Engineer: This site on diadenosine hexaphosphate hydrolase mixes charged side chains with exposed backbone and nonpolar surface, so a binder has to repay the cost of displacing water from polar groups. Our binder is a nanobody, numbered sequentially rather than by an antibody scheme.

The target is: MATPDFIRTLRASAGNQLLWLPGVTALVFDDEDRVLLGRRSDTGRWALIGGIPDPGEQPAACAVREVYEETAVRCVAERIVLVQALDPVRYDNGDVCQYMDTTFYCRAVGGEARVNDDESLDVGWFSLDALPDLNEFALFRIKQAMSDTVTWFDPTA

The starting nanobody is: QVQLQESGGGLVQAGESLRLSCAASGGTDSLYSMGWFRQAPGKEREFVASITLSGGSTYAMDFVKGRFTISRDNSKNTLYLQMNSLKPEDTAVYYCAAEQANYDDVHRHGYLYWGQGTQVTVSS

The predicted pose of the binder on its target:
Amino acid sequence: MATPDFIRTLRASAGNQLLWLPGVTALVFDDEDRVLLGRRSDTGRWALIGGIPDPGEQPAACAVREVYEETAVRCVAERIVLVQALDPVRYDNGDVCQYMDTTFYCRAVGGEARVNDDESLDVGWFSLDALPDLNEFALFRIKQAMSDTVTWFDPTA
Amino acid sequence: QVQLQESGGGLVQAGESLRLSCAASGGTDSLYSMGWFRQAPGKEREFVASITLSGGSTYAMDFVKGRFTISRDNSKNTLYLQMNSLKPEDTAVYYCAAEQANYDDVHRHGYLYWGQGTQVTVSS
């Protein structure tokens, strides 16, 4: 995922300080309840689609935009699966970020999945009983999306 | 804390082979994936190949496909990169990297844990 221009501007002033940023993740399903995944060029791993809203962008609009930009799939966001504050991360250049993630359930409505950016190695639809290797972050979100439609949040104080 | 230590770099002639190793220690039960990256002088670090630890799924970038093979010895927590048919443009510092199972791989870039790197130099 390329660093958005507004984050570069913030880093020019804030240096390596913690940036508290919004993030969105998209769980995109087709009519056969297959999930859309992308294979990242920076890790070689299959992952869910997502990104960072631009200033002024609604989270659902961001989810839809990121899905199209990465995969050429057109989708609609239908509900929020979960909202979660993620742990802070320190990058090897010293930058510190922390995200408030909003994960959307999205339904594909058009387009044929293909690599549509220069940061993806592959894109594909996967049946839920034949998923590629995924980490716990992705598996938890898929599980929540397939449960009842109640939005999940971490109840701990 | 996961610690990664690379070895096996060196100076070789074009067309020769090298095998890089990366020993992982400290908290390795939570690892999900390991990979190799490289950084040539004056260039950004670039992804070379990766393997998932549970499923053993591998990927290698096109610029090394057919020449480099990533593998892992689960019993020894050791990652390998077999580099065949080396070219001068393969000259770089090679880094081992690893990532945990609960890592946010949607919003983050790259891997969380890194080794110190091992120099590979391929002369013409």

Analyst: The structures are computational models, and every binding outcome is predicted from them, not measured. Each design is compared with the template, the best sequence so far.

Engineer: What does S57→T do in the binder's CDR2?

Analyst: It is expected to give a weaker binder, so the template stays. Serine only grazes target R39 and D133. Threonine hydrogen-bonds to D133, but binder S50 loses its bond to the backbone of target T43.

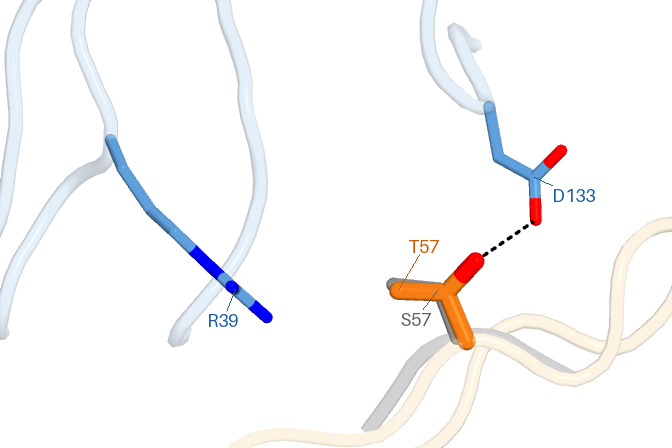
S57→T beside target R39 and D133, with the old side chain gray, the new one orange and target residues blue. In every panel, a dashed line is a polar contact in that particular model; the text follows the consensus of the predictions, so the two can differ.

Engineer: And Y32→F in CDR1?

Analyst: The calculation favors it, and it becomes the template. Both rings rest against target R45, D133, L134 and N135. Tyrosine's hydrogen bonds to the D133 and L134 backbone disappear, which suggests they do not repay the cost of burying its hydroxyl.

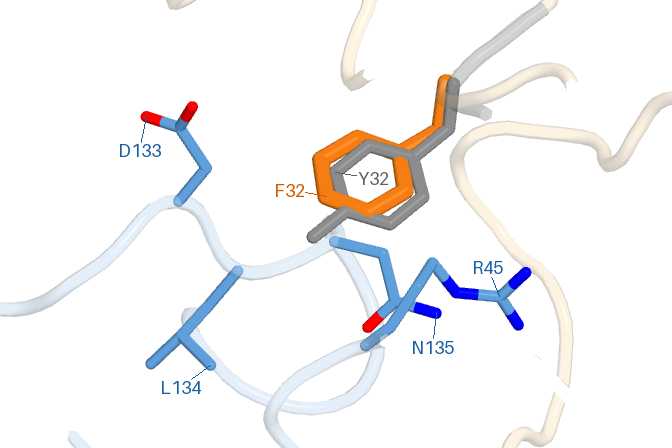
Y32→F among target R45, D133, L134 and N135.

Engineer: What about H107→S in CDR3?

Analyst: That is strongly disfavored by the calculation. Serine keeps contact with target Y91 and Y99 and adds V89, but gives up G23, V24 and the hydrogen bond to D101. It is probably too small for this pocket.

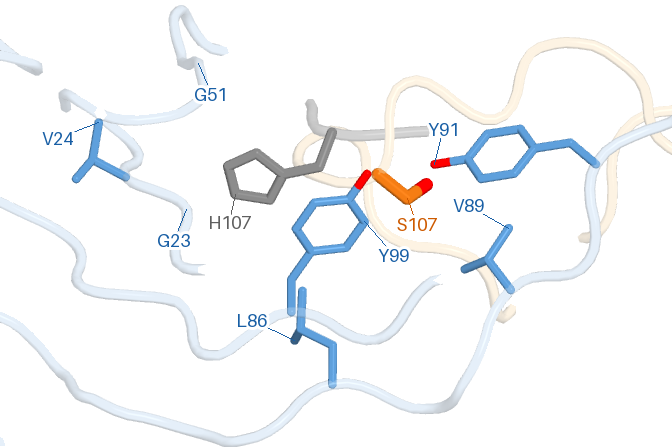
H107→S near target G23, V24, V89, Y91 and Y99.

Engineer: How does Y111→T, further along CDR3, fare?

Analyst: A much weaker binder is expected. Tyrosine lies against target T43 and bonds to its backbone, whereas threonine makes no lasting contact, apparently lacking the reach.

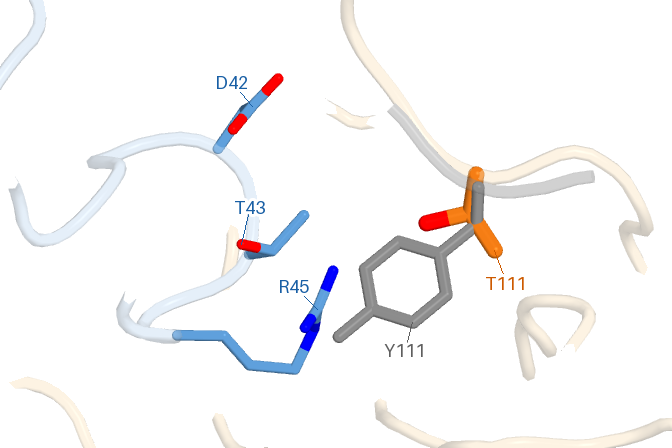
Y111→T beside target D42, T43 and R45.

Engineer: What happens with A101→K + N102→W in CDR3?

Analyst: The pair is favored by the calculation and joins F32 in the template. Lysine keeps alanine's packing and backbone bond with target E136. Asparagine only brushes E136, while tryptophan covers target E136, F137 and F140, and binder D104 gains a salt bridge to target R141. Burying that aromatic helix surface plausibly helps, though neither edit is tested alone.

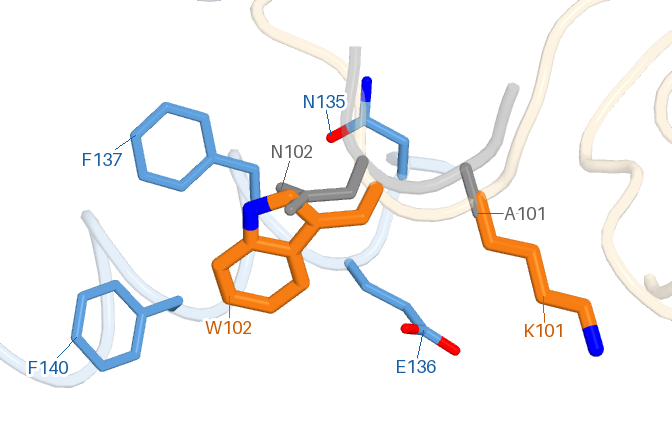
A101→K + N102→W beside target E136, F137 and F140.

Engineer: And S57→T + D105→G?

Analyst: This design is expected to bind more weakly. T57 again bonds to target D133, while glycine in CDR3 loses aspartate's packing against target A47 and the backbone bond to target R40. Either edit could be responsible.

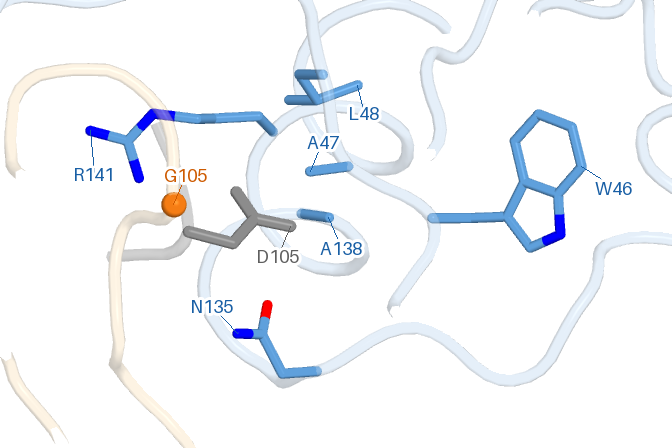
D105→G near target W46, A47, L48 and N135.

Engineer: What about S50→H + G55→K in CDR2?

Analyst: Predicted binding is about the same, so neither is kept. Histidine retains the bond to target T43 and adds packing against target G44 and R45. Lysine gains a salt bridge to target D133 and a bond to the L131 backbone. Binder G110 and Y111 each lose a hydrogen bond, perhaps offsetting those gains.

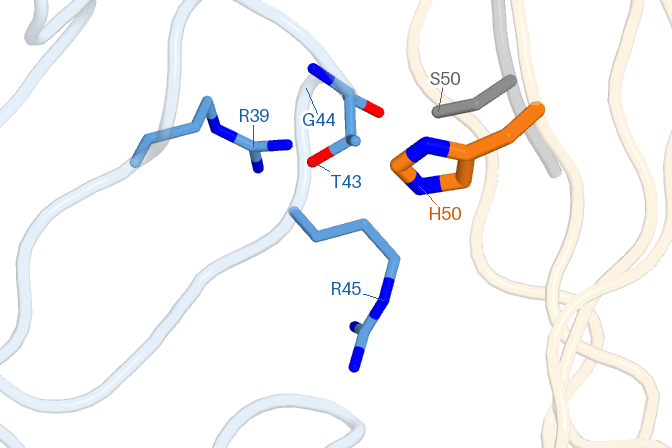
S50→H beside target R39, T43, G44 and R45.

Engineer: How does W102→F + V106→G compare?

Analyst: It is expected to be a far weaker binder. Phenylalanine keeps target E136 but loses F137 and F140. Glycine gives up valine's packing against target T25, L48 and G50, along with the backbone bond to R40. Two CDR3 contact patches shrink together, so their effects cannot be separated.

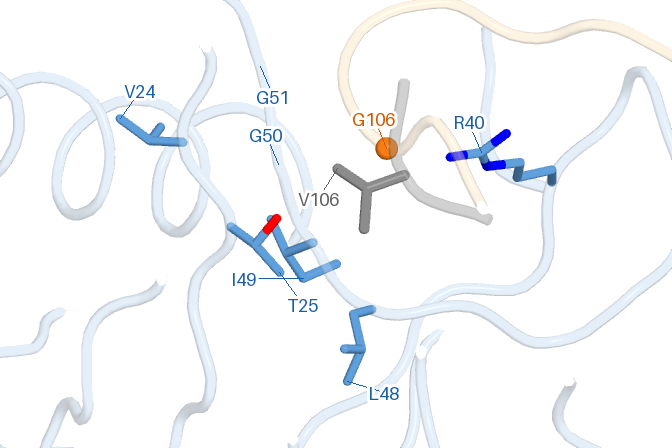
V106→G among target T25, R40, L48 and G50.

Engineer: What does Y103→V do in CDR3?

Analyst: The calculation sees little difference, and the template stays. The hydrogen bond to target R45 goes, but packing and a backbone bond with target N135 remain, so the ring seems dispensable.

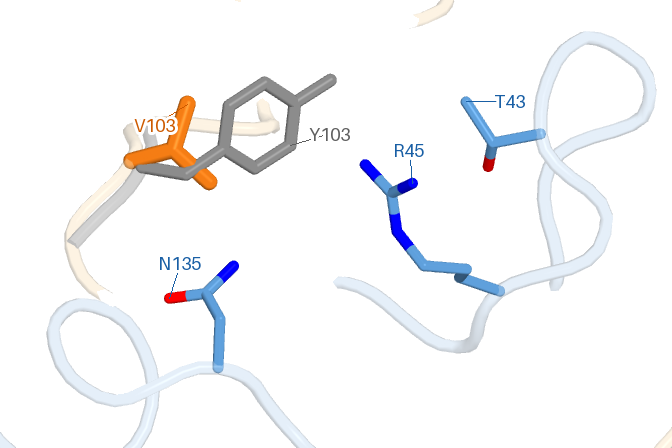
Y103→V near target T43, R45 and N135.

Engineer: And H107→L + G110→L?

Analyst: The calculation disfavors them. L107 still touches target G23, G51 and Y99 but cannot hydrogen-bond to D101. L110 reaches target V89 and Y91, and its backbone bond moves from target D42 to R45. Binder D105, V106 and R108 all lose backbone bonds to target R40, suggesting a displaced loop.

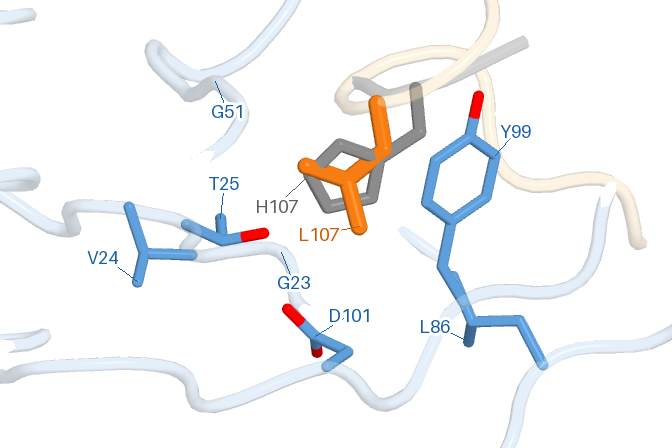
H107→L among target G23, V24, G51, Y99 and D101.

Engineer: What about D104→M + V106→Y?

Analyst: Expected binding is essentially unchanged, so the template holds. Methionine keeps contact with target F137 but forfeits the R141 salt bridge. Tyrosine leaves valine's contacts, bonds to target D101 and takes over target G23, V24 and G51 from binder H107. This looks like one pocket occupant replacing another.

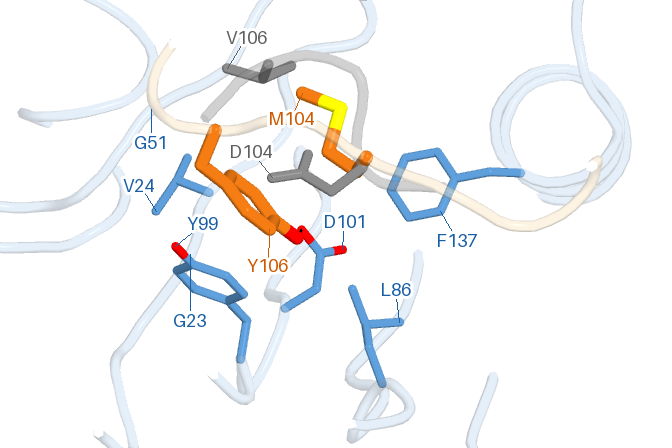
D104→M + V106→Y near target G23, V24, D101 and F137, with the old binder laid onto the new pose.

Engineer: How does S57→T alone fare on the current template?

Analyst: Weaker binding is predicted again. A glancing contact with target D133 becomes a hydrogen bond, with nothing lost elsewhere, so the contacts do not explain the result.

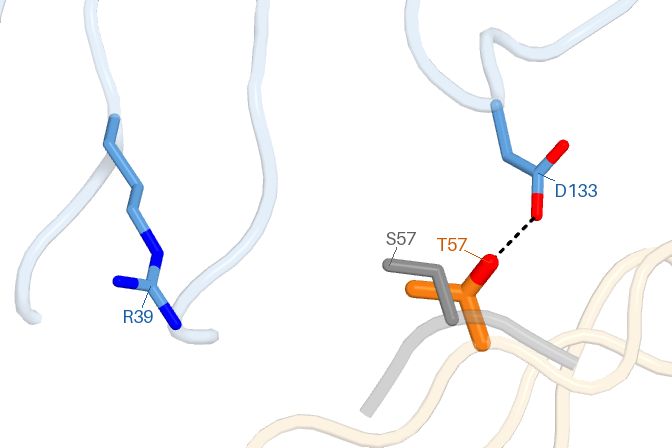
S57→T beside target R39 and D133.

Engineer: And S50→T + K101→H?

Analyst: The calculation has no real preference, so neither is carried forward. Threonine trades the bond to target T43 for packing against G44. Histidine keeps target E136 and adds a backbone bond to F137, while binder D104 loses its salt bridge.

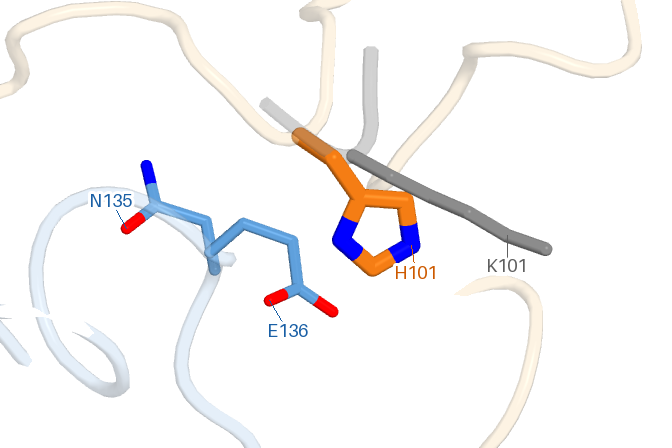
K101→H beside target N135 and E136.

Engineer: What happens with Y103→V + R108→G?

Analyst: The design is expected to bind about as well as the template, which stays. Valine retains the backbone bond to target N135. Glycine loses arginine's packing against target V89 and its backbone bond to R40, but new contacts elsewhere, including binder F47 against target D42, may compensate.

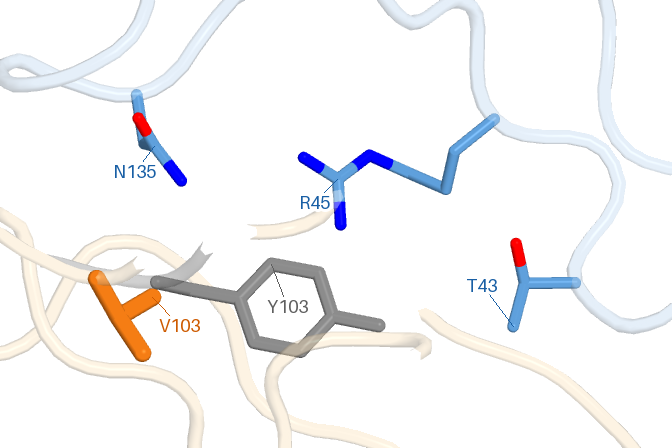
Y103→V beside target T43, R45 and N135.

Engineer: What about Y59→H + W102→E?

Analyst: This pair is disfavored by the calculation. Histidine in CDR2 preserves packing against target R39 and L121 and adds a bond to R39. Glutamate loses target F137 and F140 and puts a negative charge beside E136. That is the likelier cause, though it is not isolated.

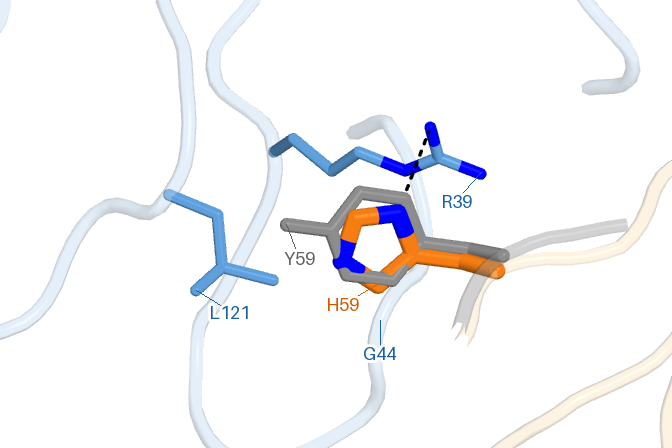
Y59→H beside target R39, G44 and L121.

Engineer: And Y103→K?

Analyst: It is expected to be a weaker binder. Lysine keeps the backbone bond to target N135 and swaps the bond to target R45 for a salt bridge to D87. Valine loses that same bond without penalty, so the cost may lie elsewhere: binder S33 and E99 let go of target R45, and binder K101 loses its backbone bond to target E136.

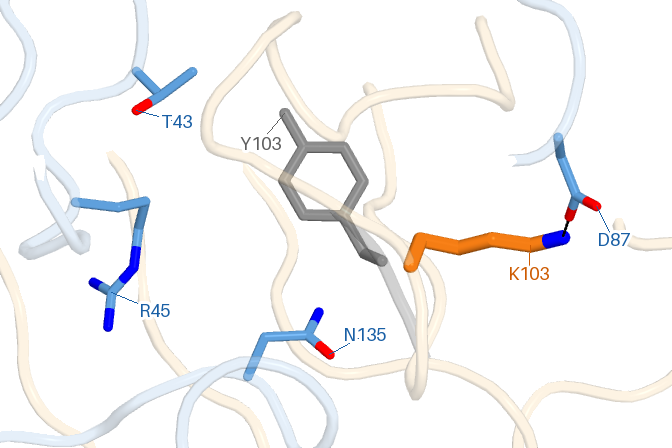
Y103→K near target R45, D87 and N135.

Engineer: Which design comes out best overall?

Analyst: The one carrying Y32→F + A101→K + N102→W. It is expected to be a much stronger binder than the start, and its interface is modelled with confidence.

Its sequence is: QVQLQESGGGLVQAGESLRLSCAASGGTDSLFSMGWFRQAPGKEREFVASITLSGGSTYAMDFVKGRFTISRDNSKNTLYLQMNSLKPEDTAVYYCAAEQKWYDDVHRHGYLYWGQGTQVTVSS

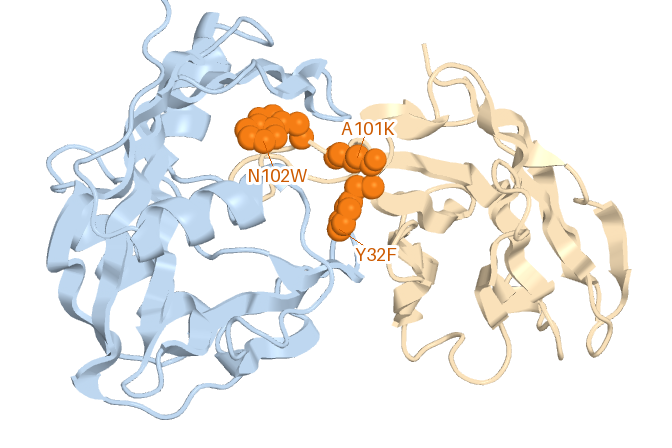
The final complex, with the target pale blue, the binder pale orange and the side chains changed from the start as orange spheres.

Engineer: So what does this target want from a binder?

Analyst: The predictions favor an interface carried mainly by CDR3, supported by phenylalanine at binder position 32. They favor tryptophan at 102, introduced alongside K101, covering target F137 and F140, and tyrosine at 111 reaching target T43. The pocket by target G23, V24 and D101 seems to suit a ring that can hydrogen-bond, supplied by binder H107 or, in one design, Y106. The preferred CDR3 also holds its backbone against target R40 and E136.

Binder positions 50, 55, 101, 104 and 108 tolerate the paired edits tried, and 103 accepts valine. The calculation disfavors threonine at 57, lysine at 103 and small side chains at 107 or 111, as well as the pairs that shrink 102, put glycine at 105 or 106, or put leucine at 107 and 110. An added hydrogen bond or salt bridge does not by itself promise stronger predicted binding.